Designing a minibinder against an XRE-family transcriptional regulator

Q: What is the target, and where does the starting design sit on it?

A: The target is a bacterial transcriptional regulator of the XRE family, a group best known for binding DNA, and the sequence used may be one domain of it. The structures and binding outcomes below all come from a structure prediction model; none is measured.

Target sequence: MARKCVSCASAKVMVPFSSETFTIKYGAATTKISGLSGWKCVACGEVEFDARSAKRYAAAGDALVIAQRKELGTELRRIRRKLGLTQASAARLTGGGHNAFSRYERGEVIPMSSVVNLFRLLDKHPELLKDLKAVKTRRPAGSARSTERAKLKTA
Starting binder, 73 residues: DIEVISVVPFQDPYDGGFGLRVRVYDRDRDRYVYFYRYYPYNDYYNDYYYYYNYDYDDDDPDLNERYWRAFLQ

Predicted structure:
């Protein structure tokens, strides 16, 4: 059965396929879903799924995203507890809303990459937490001496 | 009331996201419609907009969600 490609300017034939395995990538995570059918353009390679395969692909994609949210949430909870932080103090440390870590840890939203990266760095180097907490405790400028203090950075 | 015409998978070429582009015939409006289900990975788009605001053609911002629900049935 001939099927026209909707992506090609020249409208070429779509060729049926069956029992094919597709990979979904989401960041560094992947999942494979097999037994998919549909049509593939002989000219540009565009894929169209049949209705059943489309729903299976969508379900696999949803599951991958949900699993990634849960994995990241579990990881953030572990690191937070290791560092002795409450959810509220972790949120303040990262500039997020008061409920941000509650939502991350329950898998309700995907955590921002900056938050994940910071916590992974702190997991490897827990001593750096003191440096982050010390941001507010600047020594008053009374230590500014005339000769060598001019080179010191403020902020 | 929709008839599914095609469902095209895609990988985002610039980040780790992925999605589906769906084309349907909307019998009530007598026209073909494209809509998307997109899972961005890039922080730039912030995922609190993921479900409600990811729609470049948003004359009706709820329309994409209604079509997606109909497709899943």
């Amino acid at each position: 059965m001939a099927r026209k490609c909707v992506s090609c300017a020249s409208a070429k034939v779509m060729v049926p396929f069956s029992s094919e395995t597709f990979t979904i990538k989401y960041g560094a995570a992947t999942t494979k879903i097999s037994g998919l059918s549909g049509w593939k353009c002989v000219a540009c390679g565009e894929v169209e799924f049949d209705a059943r395969s489309a729903k299976r692909y969508a379900a696999a994609g949803d599951a991958l995203v949900i699993a990634q949210r849960k994995e990241l949430g579990t990881e953030l909870r572990r690191i937070r507890r290791k560092l002795g932080l409450t959810q509220a103090s972790a949120a303040r440390l990262t500039g997020g809303g008061h409920n941000a870590f509650s939502r991350y840890e329950r898998g309700e939203v995907i955590p921002m990459s900056s938050v994940v990266n910071l916590f992974r760095l702190l997991d490897k180097h827990p001593e750096l937490l003191k440096d982050l907490k010390a941001v507010k405790t600047r020594r008053p400028a009374g230590s500014a001496r005339s000769t060598e203090r001019a080179k010191l950075k403020t902020a | 009331d929709i008839e599914v015409i095609s469902v095209v998978p895609f990988q985002d070429p610039y980040d780790g996201g992925f999605g589906l582009r769906v084309r349907v015939y909307d019998r009530d409006r007598d026209r073909y419609v494209y809509f998307y289900r997109y899972y961005p990975y890039n922080d730039y788009y912030n995922d609190y907009y993921y479900y409600y605001n990811y729609d470049y053609d948003d004359d009706d911002p709820d329309l994409n969600e209604r079509y997606w629900r109909a497709f899943l049935q």

The modelled binder lays three strands and a C-terminal helix on the target. On strand 1, the backbones of I5 and V7 hydrogen-bond to the target's R3 and F49, S6 and V8 lie against its E48 and E46, and P9 covers its V47, F49 and Y57. The side chain of Q11 hydrogen-bonds to the backbone of target K25. On strand 2, G16 pairs with target G27 through backbone, F18 fills a pocket of I24, Y26, G61 and V65, L20 meets Y57 and A58, and R21 forms a salt bridge with E46. Y39, on strand 3, hydrogen-bonds to target D62 and rests on V65. In the loop that follows, P40 and Y41 meet Y26, and D43 reaches M112 and S113. On the binder's helix, W68 and F71 touch the target's A58 and A54. This design is the first baseline; a mutant replaces it only when its predicted binding is better.

1. Q: Is the mutant with Q to H at position 11, L to A at position 20 and R to F at position 23 worse at predicted binding than the baseline?

A: Yes, it is predicted to be worse, so the baseline stays. Q11 holds the backbone of target K25, L20 covers Y57 and A58, and R23 only grazes V6. The mutant's pose is too uncertain to show new contacts. Alanine's smaller side chain probably covers less of the nonpolar surface at position 20, though the three mutations can't be separated.

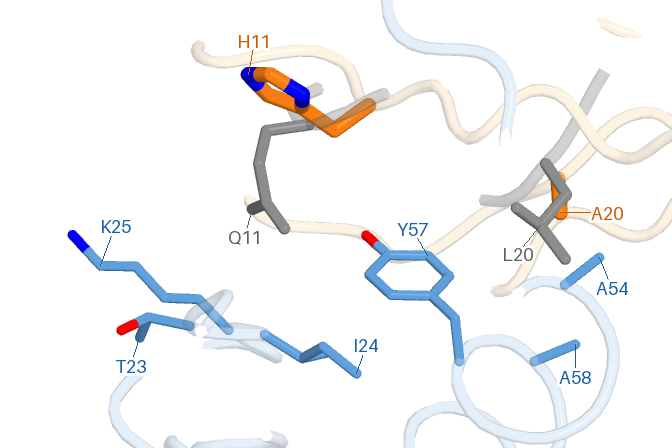
Close-up of L to A at position 20 and Q to H at position 11, with the old side chains gray, the new ones orange and target residues, including K25, Y57 and A58, blue. Dashes in these pictures mark polar contacts in a single prediction; the text goes by what most predictions agree on, which may be fewer bonds.

2. Q: Where does the mutant with D to G at position 43 and R to E at position 66 land relative to the baseline?

A: On par, by prediction, and the baseline is kept. In the loop, D43 touches target M112 and hydrogen-bonds to the backbone of S113; G43 has no side chain to do either and just brushes I110. Position 66, on the helix, has no steady target contact before or after. The contacts at position 43 therefore seem to contribute little.

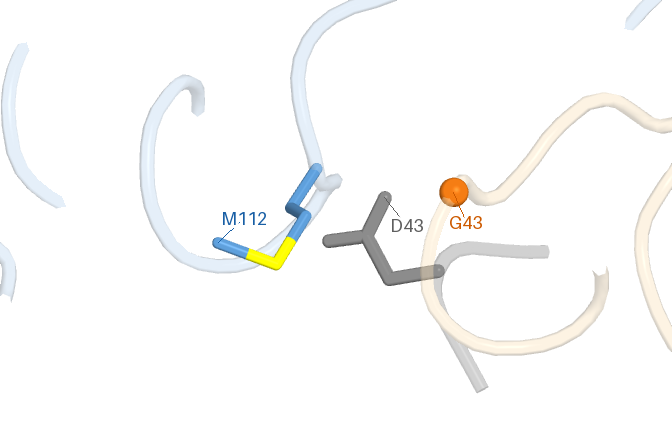
Close-up of D to G at position 43, with the old binder laid onto the new pose and target M112 shown.

3. Q: Classify the effect of F to D at position 18, Y to N at position 39 and Y to W at position 41 on predicted affinity: enhancing, neutral or detrimental?

A: Detrimental, by a large predicted margin, so the baseline holds. F18 sits among target I24, Y26, G61 and V65, Y39 bonds to D62, and Y41 lies on Y26 and G27. No reliable pose emerges for the mutant. A likely factor is the charge that aspartate brings to a largely nonpolar pocket, but the other two mutations may share the blame.

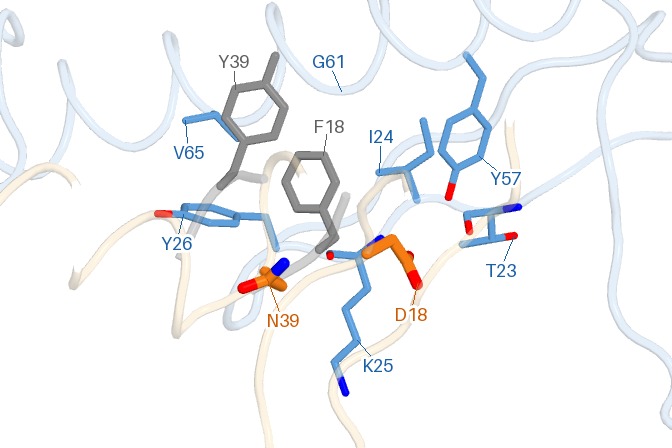
Close-up of F to D at position 18 and Y to N at position 39, with target residues including I24, Y26, G61 and V65.

4. Q: Characterise the predicted binding outcome of G to R at position 16, L to Q at position 20 and Y to I at position 39.

A: Strongly impaired binding is predicted, and the baseline is unchanged. G16 pairs with target G27 through backbone, L20 covers Y57 and A58, and Y39 hydrogen-bonds to D62. The new contacts can't be read with confidence. Isoleucine has no polar group with which to keep the D62 bond, which may be part of the loss; the trial doesn't isolate it.

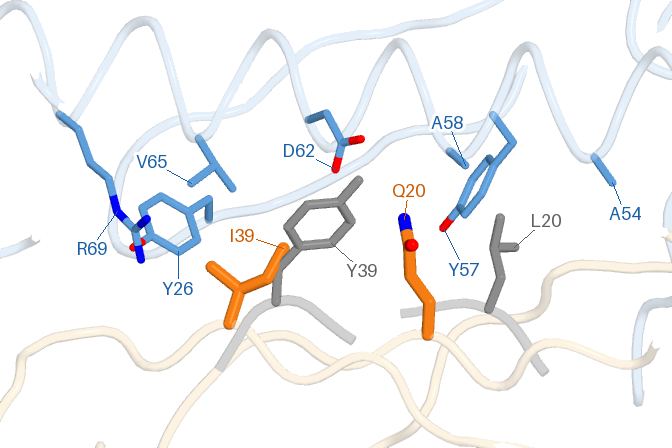
Close-up of Y to I at position 39 and L to Q at position 20, with target residues including Y57, A58, D62 and V65.

5. Q: Is the mutant with P to G at position 9 and Q to K at position 11 a predicted upgrade?

A: No, it is a large predicted downgrade, and the baseline remains. On strand 1, P9 covers target V47, F49 and Y57, while Q11 reaches the backbone of K25 and lies along its side chain. The model is unsure where the mutant sits. Glycine gives up the nonpolar cover and lysine puts a second positive charge near K25, so either or both could plausibly hurt.

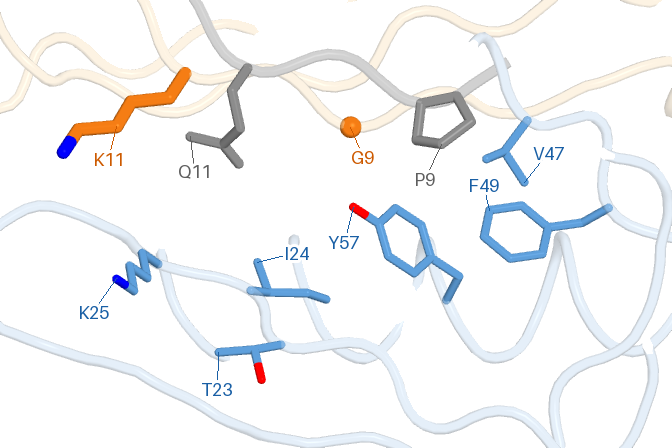
Close-up of P to G at position 9 and Q to K at position 11, with target residues including K25, V47, F49 and Y57.

6. Q: Is the mutant with F to S at position 18 and D to E at position 43 worse at predicted binding than the baseline?

A: No, the two are predicted to be comparable, and the baseline stays. S18 gives up target Y26, G61 and V65 but hydrogen-bonds to K25 through both backbone and side chain. E43 only grazes I110, M112 and S113. Elsewhere Y39 gains A58 and G61, while the bonds from Q11, G16 and P40 disappear. The new polar contacts may offset the lost nonpolar ones.

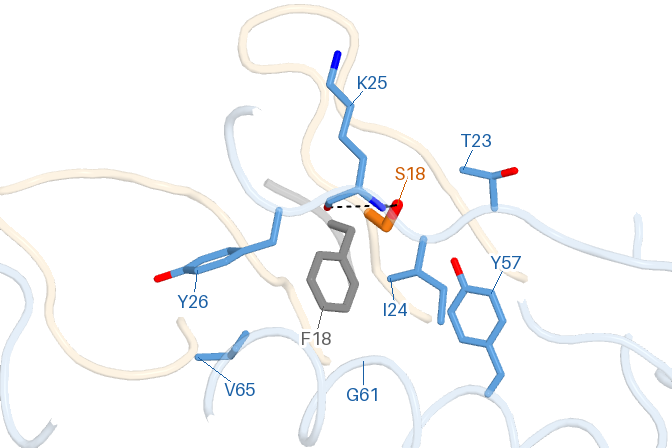
Close-up of F to S at position 18, with target residues including I24, K25, Y26, G61 and V65.

7. Q: Where does the mutant with G to D at position 17, R to Y at position 37 and L to F at position 72 land relative to the baseline?

A: Far below it, by prediction, so nothing is carried forward. All three original residues make only slight contact: G17 with target K25 and Y26, R37 with D62, and L72 with K55. The mutant has no trustworthy pose. Losing a positive charge near D62 might matter, but such light contacts don't really explain so large a drop.

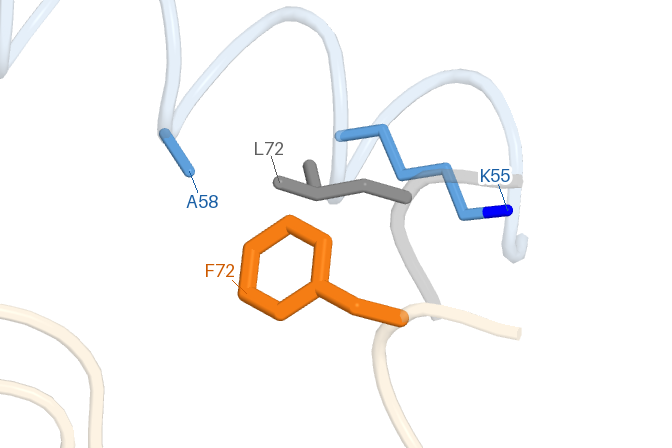
Close-up of L to F at position 72, with target residues K55 and A58.

8. Q: Classify the effect of R to F at position 23, D to G at position 43 and N to Y at position 46 on predicted affinity: enhancing, neutral or detrimental?

A: Enhancing, by prediction, and all three mutations enter the baseline. F23 now rests on target V6, which R23 merely grazed. G43 drops the contacts with M112 and S113, and Y46 just brushes K153. Y39 also gains a hydrogen bond to the backbone of A58 and contact with G61. The nonpolar match between F23 and V6 is a plausible contributor, but the trio is tested only together.

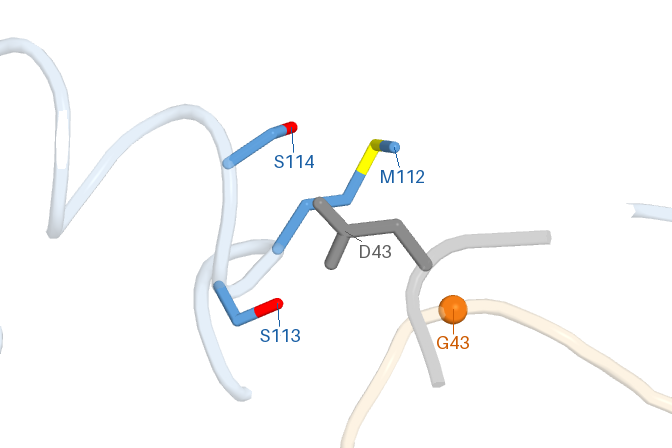
Close-up of D to G at position 43, with target residues M112, S113 and S114.

9. Q: Characterise the predicted binding outcome of V to I at position 7 and Y to P at position 51.

A: Improved binding is predicted, and both mutations join the baseline. I7 keeps its backbone pairing with target F49 and its contact with A54, and adds A51. Position 51 lies in a loop with no steady target contact before or after. Nearby, L20 shifts from A58 to A54, F71 reaches A51 and L72 settles on K55. Isoleucine's slightly larger nonpolar side chain probably helps, though any effect of P51 is not separated out.

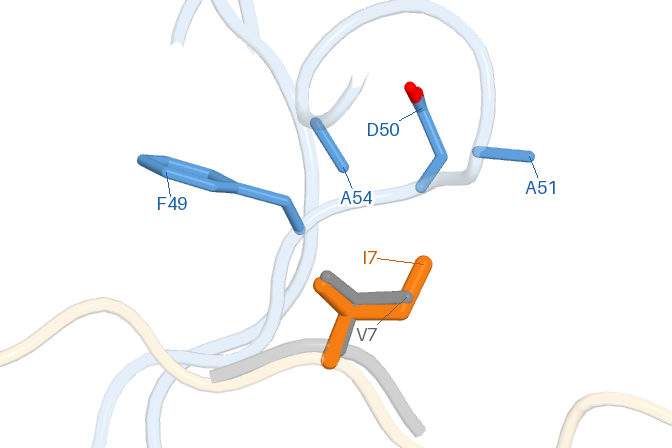
Close-up of V to I at position 7, with target residues F49, D50, A51 and A54.

10. Q: Is the mutant with I to V at position 7, Y to Q at position 41 and Y to H at position 44 a predicted upgrade?

A: No, it is a predicted downgrade, and the baseline keeps I7, Y41 and Y44. V7 retains target F49 and A54 but loses A51, and F71 loses A51 as well. Q41 still lies on Y26 and G27, and H44 gains M112. The smaller valine may loosen the fit against the alanines, but the three changes come together.

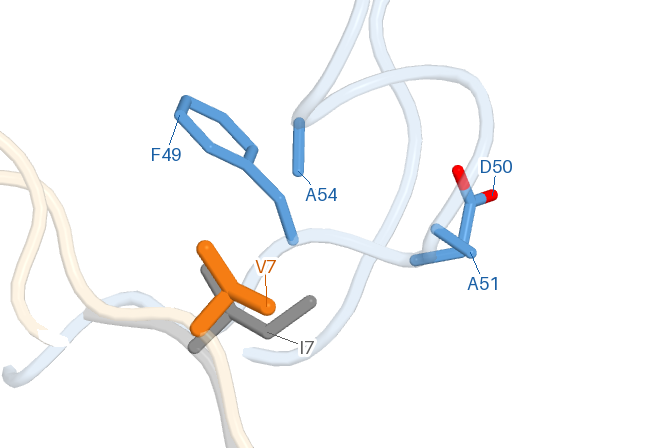
Close-up of I to V at position 7, with target residues F49, D50, A51 and A54.

11. Q: Is the mutant with I to V at position 5, Q to H at position 11 and Y to E at position 39 worse at predicted binding than the baseline?

A: Yes, it is predicted to be worse, and the baseline stands. V5 keeps the backbone bond to target R3, and H11 keeps both of its contacts with K25. At position 39, the hydrogen bond to D62 gives way to a glutamate beside that aspartate, and F18 loses Y26. Repulsion between the two negative charges is the likeliest reason.

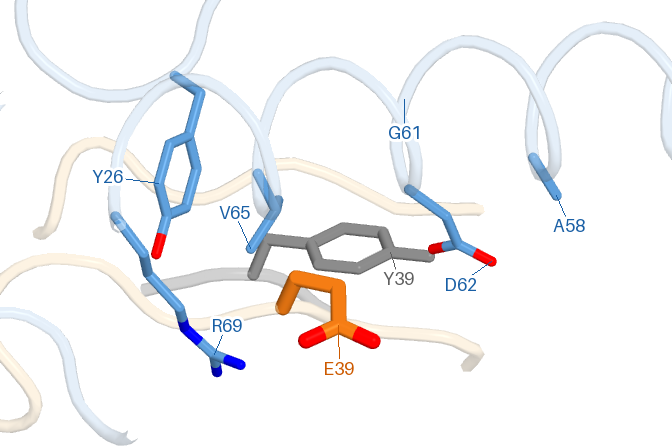
Close-up of Y to E at position 39, with target residues including A58, G61, D62 and V65.

12. Q: Where does the mutant with S to A at position 6 and F to R at position 71 land relative to the baseline?

A: Below it, by prediction, so neither mutation is kept. A6 still touches target E48 and adds V6. On the helix, F71 covers A51 and K55, but R71 finds no steady contact. The whole pose shifts, and R21 loses its salt bridge with E46. An arginine near the positive K55 is probably unfavorable, though S6A isn't ruled out as a cause.

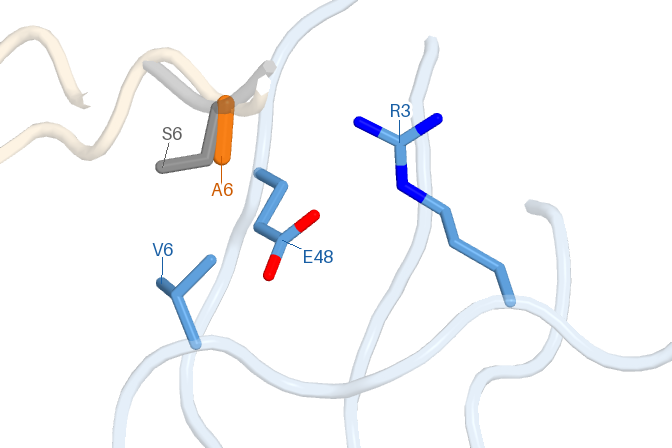
Close-up of S to A at position 6, with target residues R3, V6 and E48.

13. Q: Classify the effect of V to R at position 8, Y to I at position 39 and F to W at position 71 on predicted affinity: enhancing, neutral or detrimental?

A: Detrimental, by a large predicted margin, and the baseline is unchanged. R8 gains a salt bridge with target E46, but R21 loses its own with the same residue. I39 keeps V65 and gives up the hydrogen bond to D62. W71 still meets K55. The backbone bonds from P40 to Y26 and from L72 to K55 also vanish. The new charge pair may simply replace the old one, leaving the other losses uncompensated.

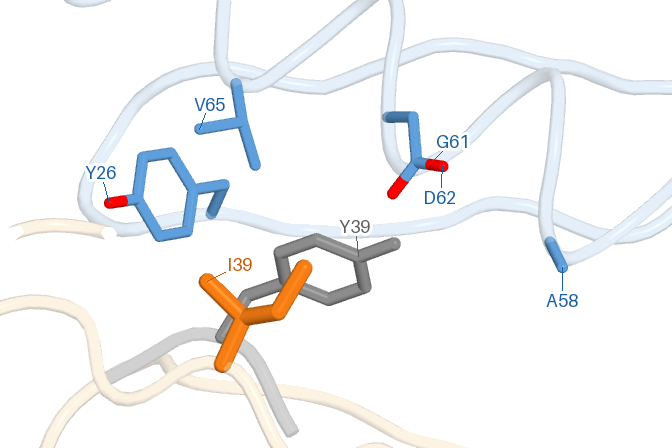
Close-up of Y to I at position 39, with target residues including Y26, D62 and V65.

14. Q: Characterise the predicted binding outcome of P to D at position 13 and P to E at position 61.

A: Unchanged binding is predicted, and the baseline keeps both prolines. Each position lies in a loop without steady target contact, before and after. The one difference at the interface is that L72 no longer rests on target K55. Added charge so far from the target probably has little to act on.

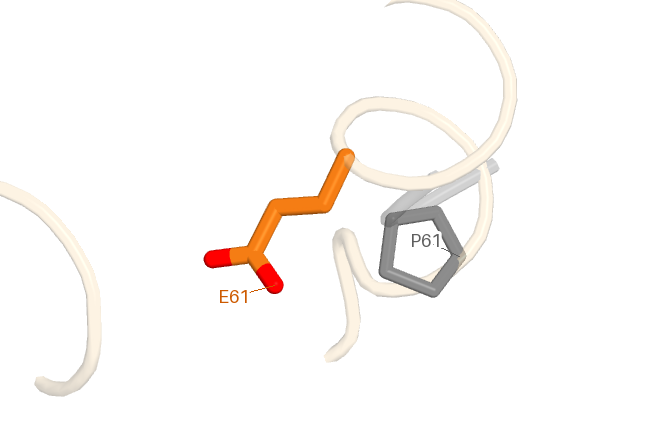
Close-up of P to E at position 61, where no target residue is close enough to be drawn.

15. Q: Is the mutant with V to A at position 8 and F to P at position 18 a predicted upgrade?

A: No, it is a predicted downgrade, and the baseline remains. A8 only skims target E46 and V47, where V8 rests firmly on E46. P18 touches the same four residues as F18, yet the pose shifts: G16 loses its backbone bond to G27, I7 loses A51 and Q11 no longer lies on K25. Alanine's smaller size may weaken strand 1, but the two effects can't be told apart.

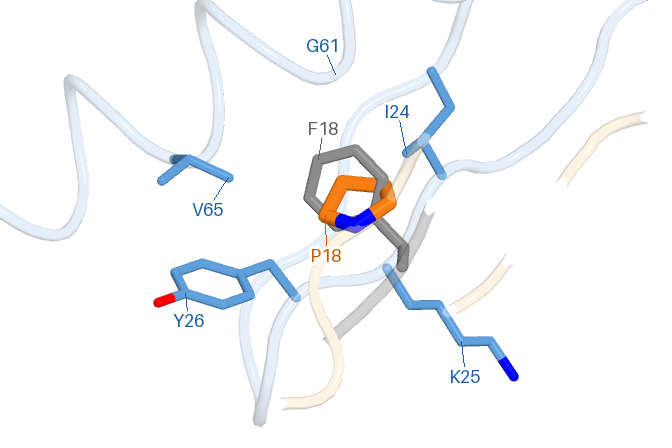
Close-up of F to P at position 18, with target residues I24, K25, Y26, G61 and V65.

16. Q: Is the mutant with F to S at position 23, Y to L at position 39 and P to A at position 40 worse at predicted binding than the baseline?

A: Yes, it is predicted to be far worse, and the baseline is retained. F23 has no steady target contact in this baseline, Y39 bonds to target D62 and covers G61 and V65, and P40 bonds to Y26 through its backbone. No dependable pose forms for the mutant. Leucine can't hydrogen-bond to D62 through its side chain, a probable part of the loss.

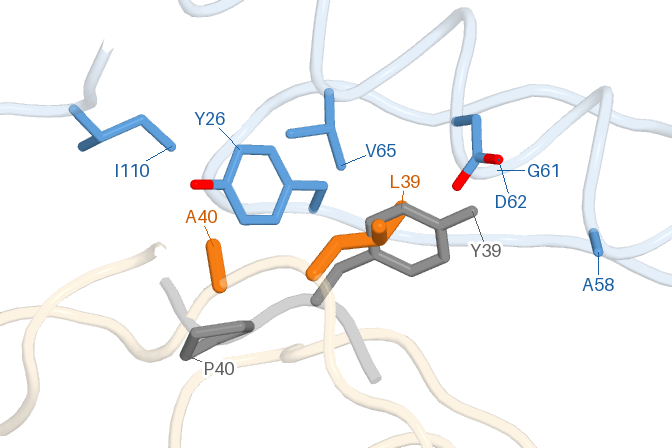
Close-up of Y to L at position 39 and P to A at position 40, with target residues including Y26, G61, D62 and V65.

Q: Which design is the overall best?

A: It is the baseline reached with V7I and Y51P, on top of R23F, D43G and N46Y. It is predicted to bind far better than the starting design, and its modelled interface is confident. Whether it binds in reality is unknown.

Best design: DIEVISIVPFQDPYDGGFGLRVFVYDRDRDRYVYFYRYYPYNGYYYDYYYPYNYDYDDDDPDLNERYWRAFLQ

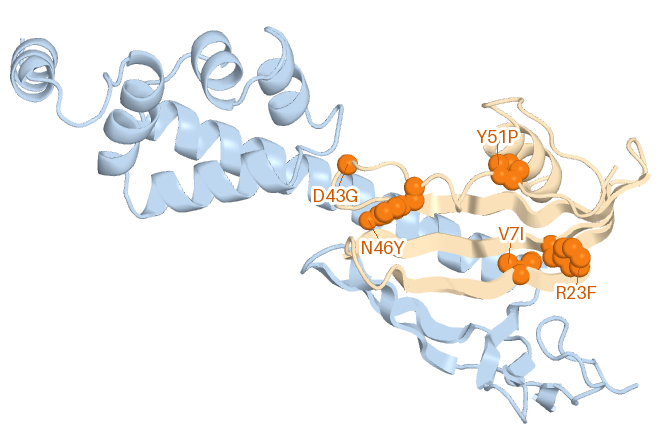
The whole final complex, with the target pale blue, the binder pale orange and the side chains that differ from the start shown as orange spheres.

Q: What does this target want from a binder?

A: The predictions favor a nonpolar strand 1. Isoleucine at position 7 suits target A51 and A54, and proline at position 9 covers V47, F49 and Y57. Valine at position 8 is the safer choice, since both alanine and arginine appear only in losing mutants. Leucine at position 20 also looks valuable against Y57 and its neighbors, as alanine and glutamine both come with losses.

Tyrosine at position 39 has the most consistent support: asparagine, isoleucine, leucine and glutamate all appear in losing mutants, always in company. It combines a ring with a polar group that can bond to D62. Glutamine at position 11 suits K25; lysine there fares badly, and histidine loses even when its contacts survive. On the helix, phenylalanine at position 71 is favored over arginine or tryptophan, again without an isolated test.

Some positions are more forgiving. Position 18 appears to tolerate serine but not aspartate, and proline there comes with a loss. D43 seems dispensable, and the loop positions 13 and 61 accept charge without a predicted change. Phenylalanine at position 23 appears in both a losing and a winning mutant, so its value depends on context or on its partners.

What to avoid, with that same doubt, is negative charge beside D62, positive charge beside K25 or K55, and shrinking the nonpolar side chains that cover the target's center. A new salt bridge is no guarantee either: the one from R8 to E46 comes with the loss of another and a much worse prediction.